An arginine on a loop is the landmark of this site on the target, a macro domain-containing protein. The helices beside it present tyrosines, small hydrophobic side chains and acidic groups to an 84-residue helical minibinder.

Target sequence: MLKMKTGNLIDAAKTGEVTVIAHCCNCMCNMGAGIAPQIKYAFPYAYEADLATGAGNQKKLGSFSLGEPEDYPNPMVYNLYGQYRYGYNSKGRQLDYDALYDALAAMAMDLHNYDKGDQPAHKIGLPMIGAGHAGGNWAIIEVMIKETLVKAGHDVTIYKL

Starting binder sequence: MELLKKLKEKAKNNKGFSEEEVEKAAKIIRKYVKSEEDFKEVAFSEELFLEVYEQARDERERRIIIYIFGQADRSYAEEDAERN

That arginine, target Arg93, begins paired with binder Asp73. Binder Phe49, Tyr53 and Ile66 gather around target Val143, while binder Lys15 and Arg63 face target Asp98 and Asp102. All structures and outcomes here come from computation, and none from experiment.

## Trial 1: Y53I and Y67F

The Y53I and Y67F variant is predicted to bind the target less well than the starting design. Binder Tyr53 lies against target Val143 and hydrogen-bonds to Glu147, whereas isoleucine keeps only the Val143 contact. Binder residue 67 meets target Asp98 with or without its hydroxyl. The lost hydrogen bond is therefore the likelier cost, although paired substitutions cannot settle this.

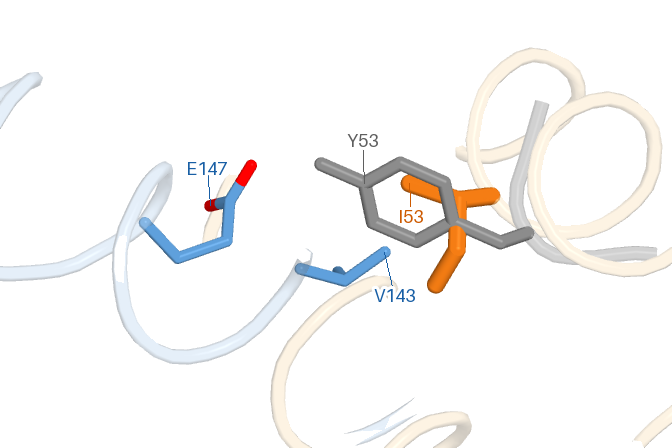
Y53I beside target Val143 and Glu147, with the old side chain gray, the new one orange and target residues blue. Throughout, dashed lines are the polar contacts of just the one model drawn; the description keeps to bonds found in a majority of the models.

## Trial 2: E46D and R62K

For E46D with R62K, predicted binding is essentially unchanged, and the starting design stays. Binder Asp46 keeps the contact with target Ala139 and adds a hydrogen bond to Asn137. Binder Lys62, like the arginine, forms a salt bridge with target Glu147 near the positive Lys151. Both substitutions conserve charge, which may explain the tie.

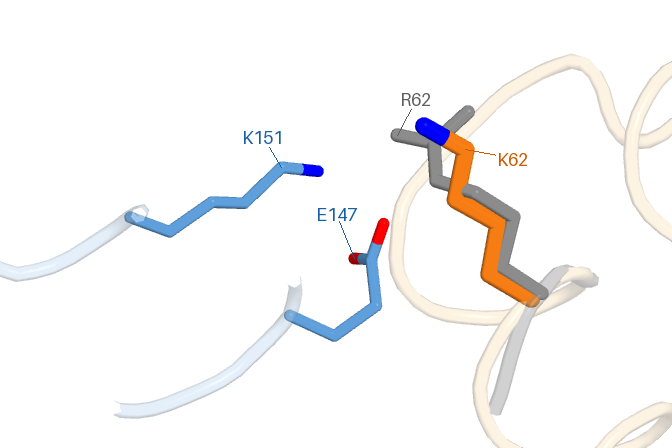
R62K beside target Glu147 and Lys151.

## Trial 3: F49V and Y53K

With F49V and Y53K applied, binding is expected to be greatly reduced. The binder's original rings cover target Ala139, Ile140 and Val143 and reach Glu147. The variant cannot be placed reliably, so its contacts are unknown. A short valine and a charged lysine probably make a poor cover for this hydrophobic patch.

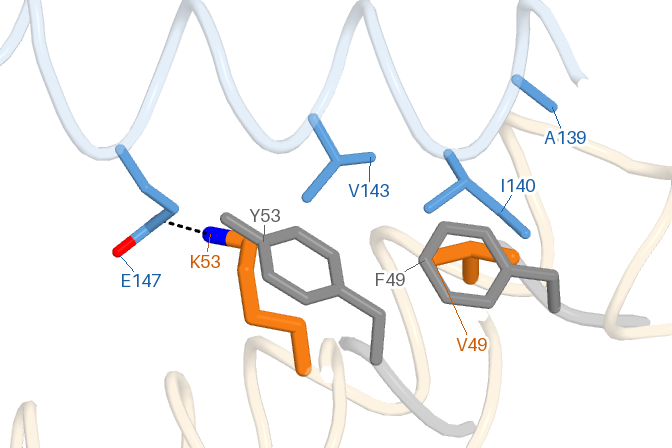
F49V and Y53K with target Ala139, Ile140, Val143 and Glu147.

## Trial 4: E46R and E78A

The E46R and E78A variant is modelled as about as good a binder as the starting design, and is not adopted. Binder Arg46 still touches target Ala139 and gains a salt bridge to Glu142, but repulsion from nearby Lys146 may cancel the benefit. Binder Ala78 grazes target Lys91, where the glutamate has no lasting contact.

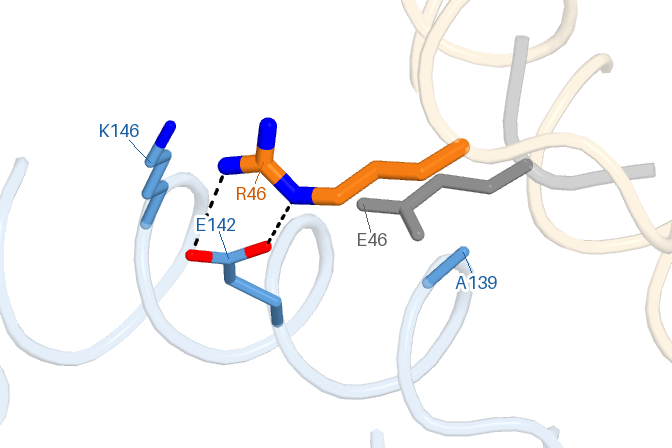
E46R among target Ala139, Glu142 and Lys146.

## Trial 5: K15L and Y53G

For K15L with Y53G, predicted binding deteriorates sharply. No dependable arrangement of the complex emerges, so we can reason only from the old contacts. Leucine cannot reproduce the salt bridges from binder Lys15 to target Asp98 and Asp102. Glycine removes the ring that meets target Val143 and Glu147, and may also loosen the binder's helix.

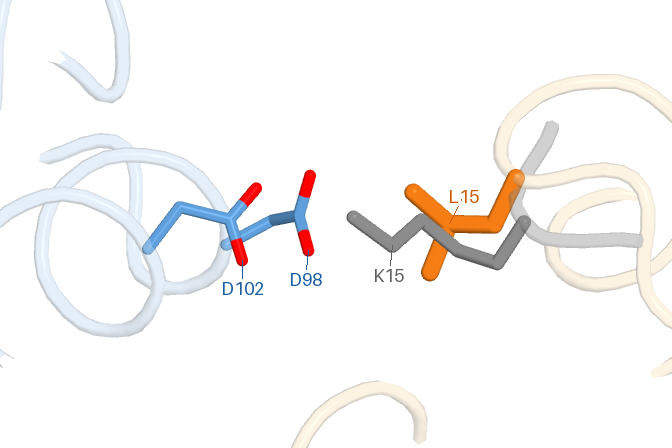
K15L with target Asp98 and Asp102.

## Trial 6: E46S and E78K

With E46S and E78K applied, computed binding is enhanced. Binder Glu46 rests on target Ala139, while the smaller serine only brushes Ala139 and Asn137. Binder Lys78 gains a light touch on target Lys91 and Gly92. Such faint contacts do not explain the gain, though shedding negative charge may suit a site rich in acidic residues. Both substitutions are carried forward in the best design so far.

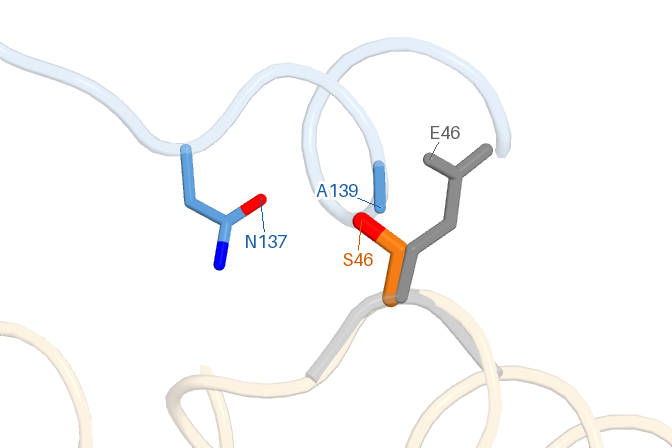
E46S beside target Asn137 and Ala139.

## Trial 7: F69H and K78R

The F69H and K78R variant is predicted to be a much worse binder than the best design so far. Binder Phe69 only skims target Ile140, whereas histidine presses on both Ile140 and Tyr97. Binder Arg78 loses touch with the target loop. Packing against target Asp98, Ala139 and Met144 also diminishes elsewhere, suggesting that a closer local contact can accompany a poorer overall fit.

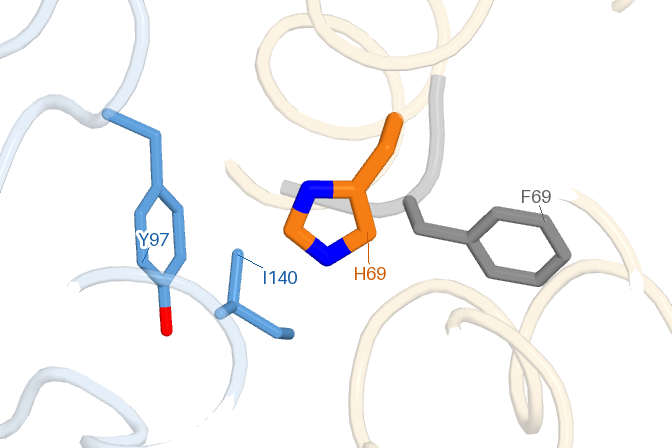
F69H beside target Tyr97 and Ile140.

## Trial 8: R62L and A77R

For R62L with A77R, modelled binding falls steeply. Binder Leu62 still lies against target Glu147 but cannot form the arginine's salt bridge. At binder position 77, a small alanine resting on target Arg93 gives way to another positive charge. Lost attraction and added repulsion may both contribute.

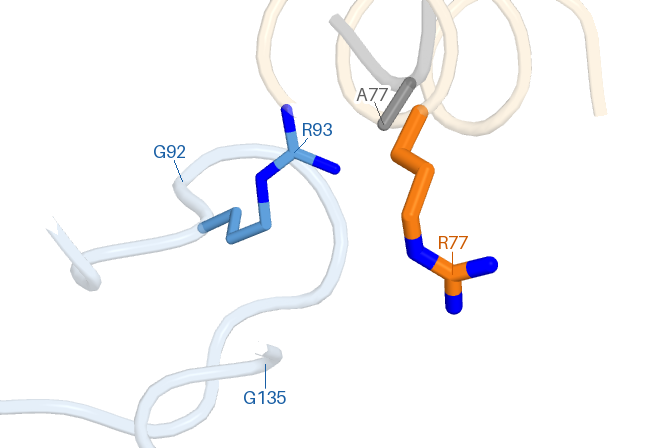
A77R near target Gly92, Arg93 and Gly135.

## Trial 9: S46T and A81D

With S46T and A81D applied, binding is expected to be reduced. Binder Thr46 makes fuller contact with target Ala139 than serine does. Binder Ala81, however, sits against target Lys91, and aspartate trades this for glancing contacts with Asn89 and Ser90. The lost packing may be the cost, and no salt bridge to the lysine appears in return.

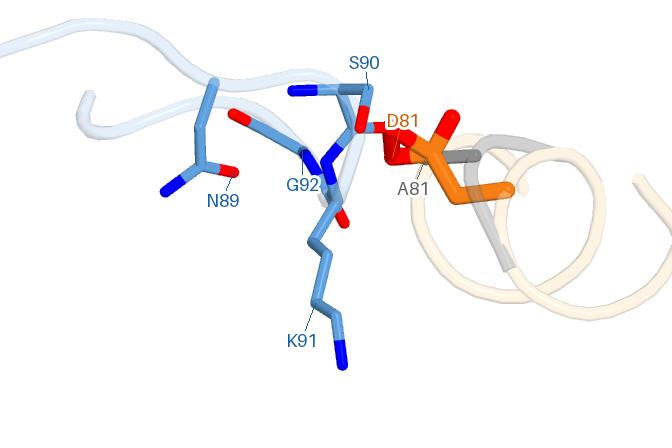
A81D beside target Asn89, Ser90, Lys91 and Gly92.

## Trial 10: Q71R and R74S

The Q71R and R74S variant is computed to bind far less well than the best design so far. Binder Arg74 hydrogen-bonds to the backbone of target Leu95 and lies along Asp96, while serine merely grazes Arg93. Binder residue 71 loses its light contact with target Asp98, and binder Ala77 comes off target Arg93. Serine seems too short to hold this loop.

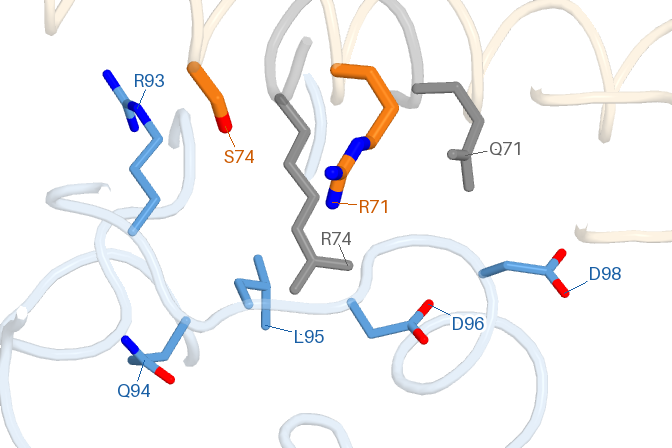
R74S and Q71R with target Arg93, Gln94, Leu95, Asp96 and Asp98.

## Trial 11: Y53L and I66L

For Y53L with I66L, predicted binding deteriorates greatly. Binder residue 53 leaves target Val143 and Glu147 for Ile140. Binder Ile66 contacts target Tyr101, Val143, Met144 and Glu147, but leucine retains only Tyr101. The whole binder shifts, separating its Lys15 from target Asp98. Shape appears to matter here as well as hydrophobicity.

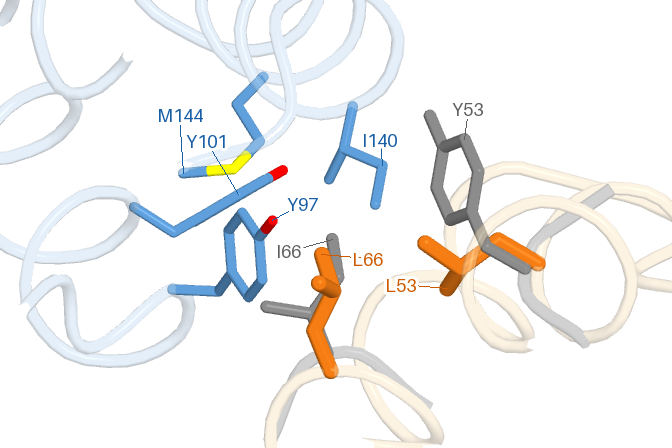
I66L and Y53L near target Tyr97, Tyr101, Ile140 and Met144, with the old binder overlaid on the new pose.

## Trial 12: S46R and R63N

With S46R and R63N applied, modelled binding is much reduced. Binder Arg63 forms salt bridges with target Asp98 and Asp102 and leans on Tyr101, whereas the neutral asparagine offers only a hydrogen bond to Tyr101. Binder Arg46 again pairs with target Glu142. Since that arginine is tolerated in trial 4, R63N is the stronger suspect, though losing binder Ser46 may also count.

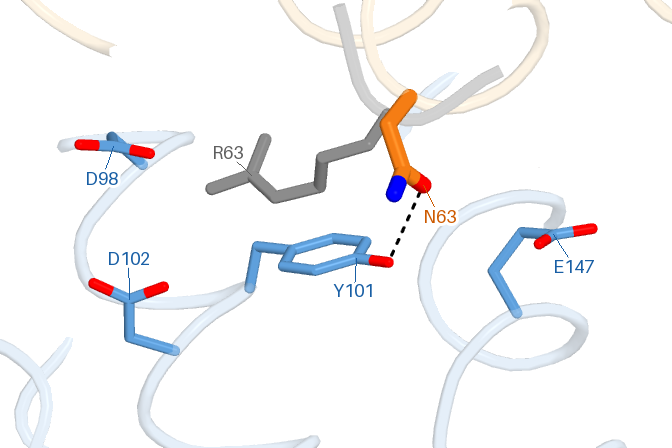
R63N among target Asp98, Tyr101, Asp102 and Glu147.

## Trial 13: A43M and R74L

The A43M and R74L variant is predicted to be a far weaker binder. Binder residue 43 hydrogen-bonds to target Asn137 through its backbone, and methionine preserves this. Binder Leu74 settles against target Arg93 and Tyr97, giving up the Leu95 backbone bond and the Asp96 contact. Together with trial 10, this suggests that position 74 needs a long hydrogen-bond donor.

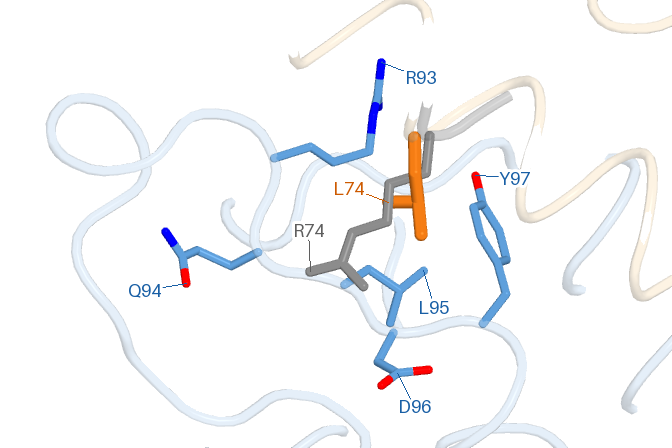
R74L along target Arg93, Gln94, Leu95, Asp96 and Tyr97.

## Trial 14: F49W and Y67H

For F49W with Y67H, computed binding drops sharply. Binder Trp49 keeps phenylalanine's contact with target Ile140 but exchanges Ala139 and Val143 for Tyr97. Binder His67 stays on target Asp98 and adds a hydrogen bond. The binder moves, however, breaking the links from its Lys15 to target Asp98 and from its Tyr53 to target Glu147. The larger ring may not fit the original seat.

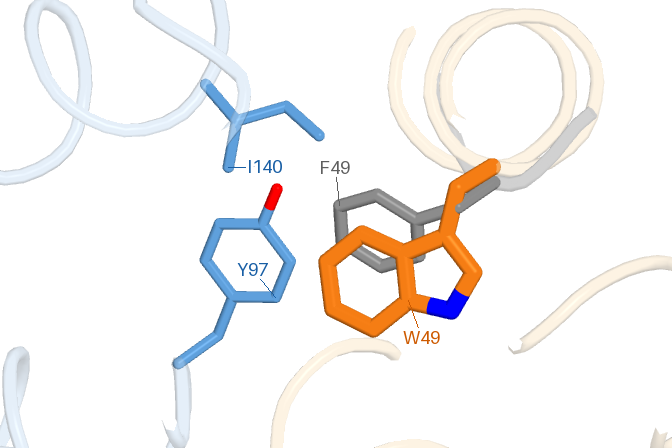
F49W beside target Tyr97 and Ile140, with the old binder overlaid on the new pose.

## Trial 15: I66E and A77D

With I66E and A77D applied, binding is expected to be far weaker. The variant's placement is too uncertain for contacts to be read. Glutamate would put a charge where binder Ile66 meets target Tyr101, Val143 and Met144, probably at a high cost in lost hydration. Whether binder Asp77 could pair with target Arg93, the alanine's neighbour, remains unknown.

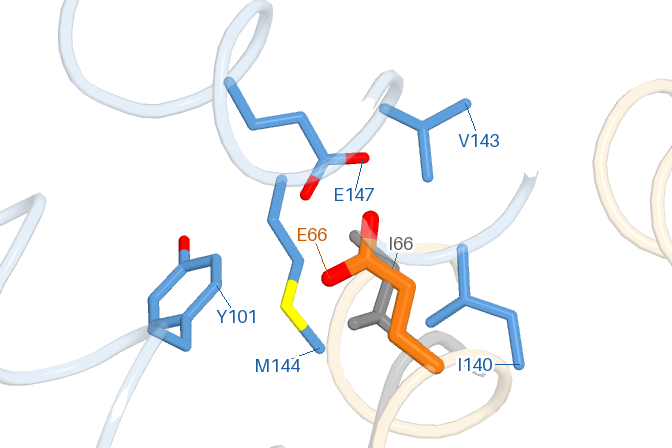
I66E with target Tyr101, Ile140, Val143, Met144 and Glu147.

## Trial 16: K15N and D73N

The K15N and D73N variant is modelled as a much poorer binder than the best design so far. Binder Asn15 replaces the salt bridges to target Asp98 and Asp102 with a hydrogen bond to Asp98. Binder Asn73 hydrogen-bonds to target Arg93 and Tyr97 but lacks aspartate's charge pairing with the arginine. Neutral hydrogen bonds seem inadequate at one or both positions.

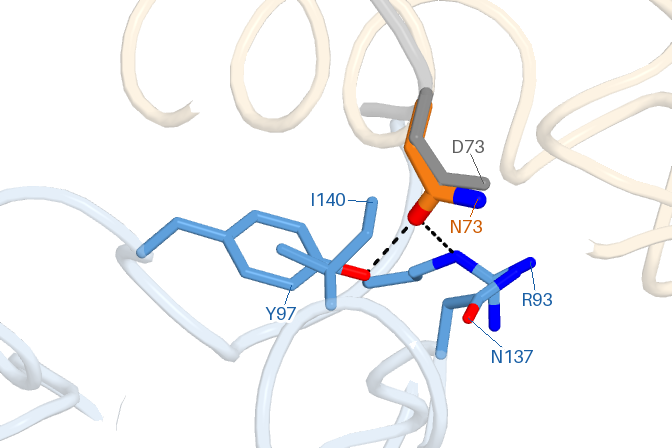
D73N among target Arg93, Tyr97, Asn137 and Ile140.

## Trial 17: L3K and D73E

For L3K with D73E, predicted binding improves. Binder residue 3 makes no persistent target contact in either form. Binder Glu73 keeps the salt bridge to target Arg93 and the hydrogen bond to Tyr97. Elsewhere, binder Ser46 gains a hydrogen bond to target Asn137 and binder Leu50 meets target Ala139, while binder Tyr53 packs less against target Glu147. The longer acid may let the helices settle differently, but its effect is not isolated. Both substitutions are carried forward.

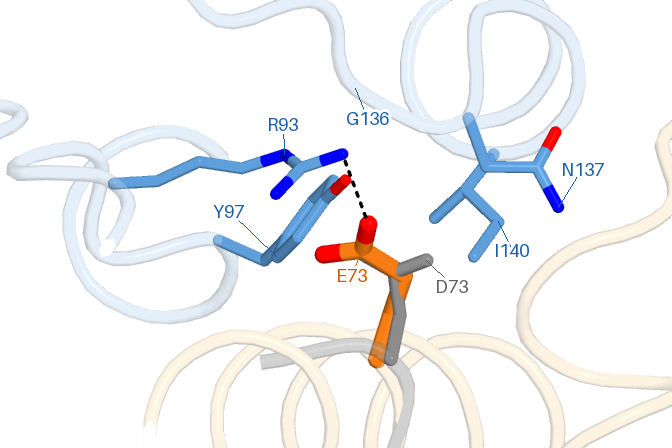
D73E among target Arg93, Tyr97, Gly136, Asn137 and Ile140.

## Trial 18: G70S and E82Q

With G70S and E82Q applied, computed binding is reduced relative to the best design so far. Binder Gly70 lightly touches target Tyr97 and Ile140, and serine presses against Tyr97. Binder residue 82 loses a faint contact with target Ser90, and binder Arg63 loses its salt bridge to target Asp102. Even a small side chain at position 70 may nudge the helix out of place.

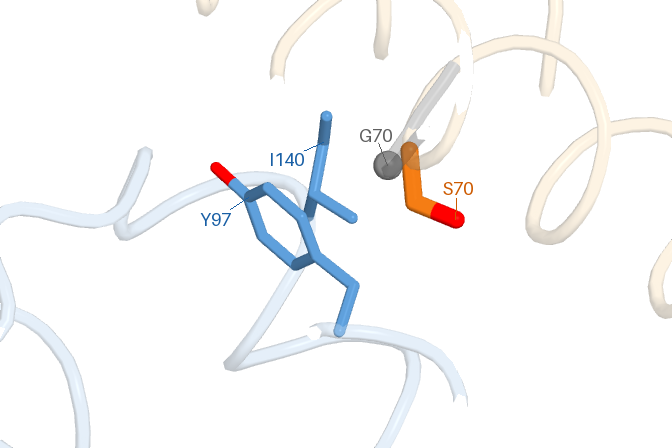
G70S beside target Tyr97 and Ile140.

## What the predictions favor

The best design overall comes from trial 17. It carries L3K, E46S, D73E and E78K, and is predicted to bind far better than the starting design, with a confidently modelled interface.

Final binder sequence: MEKLKKLKEKAKNNKGFSEEEVEKAAKIIRKYVKSEEDFKEVAFSSELFLEVYEQARDERERRIIIYIFGQAERSYAKEDAERN

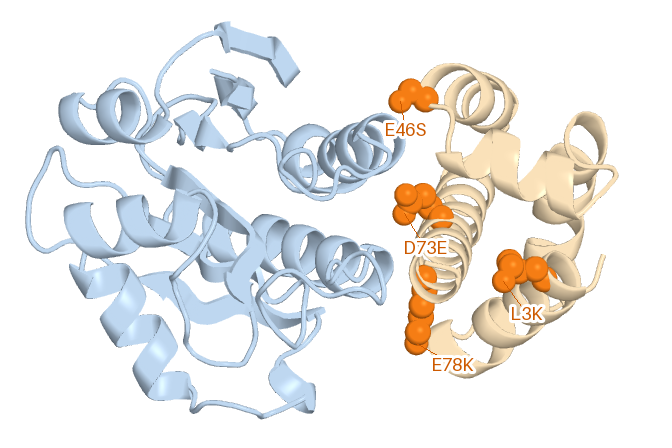
The whole final complex, with the target pale blue, the binder pale orange and side chains that differ from the start as orange spheres.

Because substitutions come in pairs, preferences at single positions are inferences. The predictions favor a closely fitted hydrophobic centre, with phenylalanine at binder position 49, tyrosine at 53 and isoleucine at 66. Together these cover target Tyr101, Ala139, Ile140, Val143 and Met144, with the binder's tyrosine also bonding to target Glu147.

Around that centre, they favor complementary charges. Binder Lys15 and Arg63 meet target Asp98 and Asp102, and arginine or lysine at binder position 62 meets target Glu147. The target loop calls for an acid at binder position 73, glutamate in the best design, facing target Arg93, and for binder Arg74 reaching target Asp96 and the Leu95 backbone. Small residues suit binder positions 46, 70, 77 and 81.

The predictions argue against charging or reshaping the hydrophobic centre, neutralizing the surrounding salt bridges, crowding target Tyr97 from binder position 70, and placing a positive charge at binder position 77, beside target Arg93.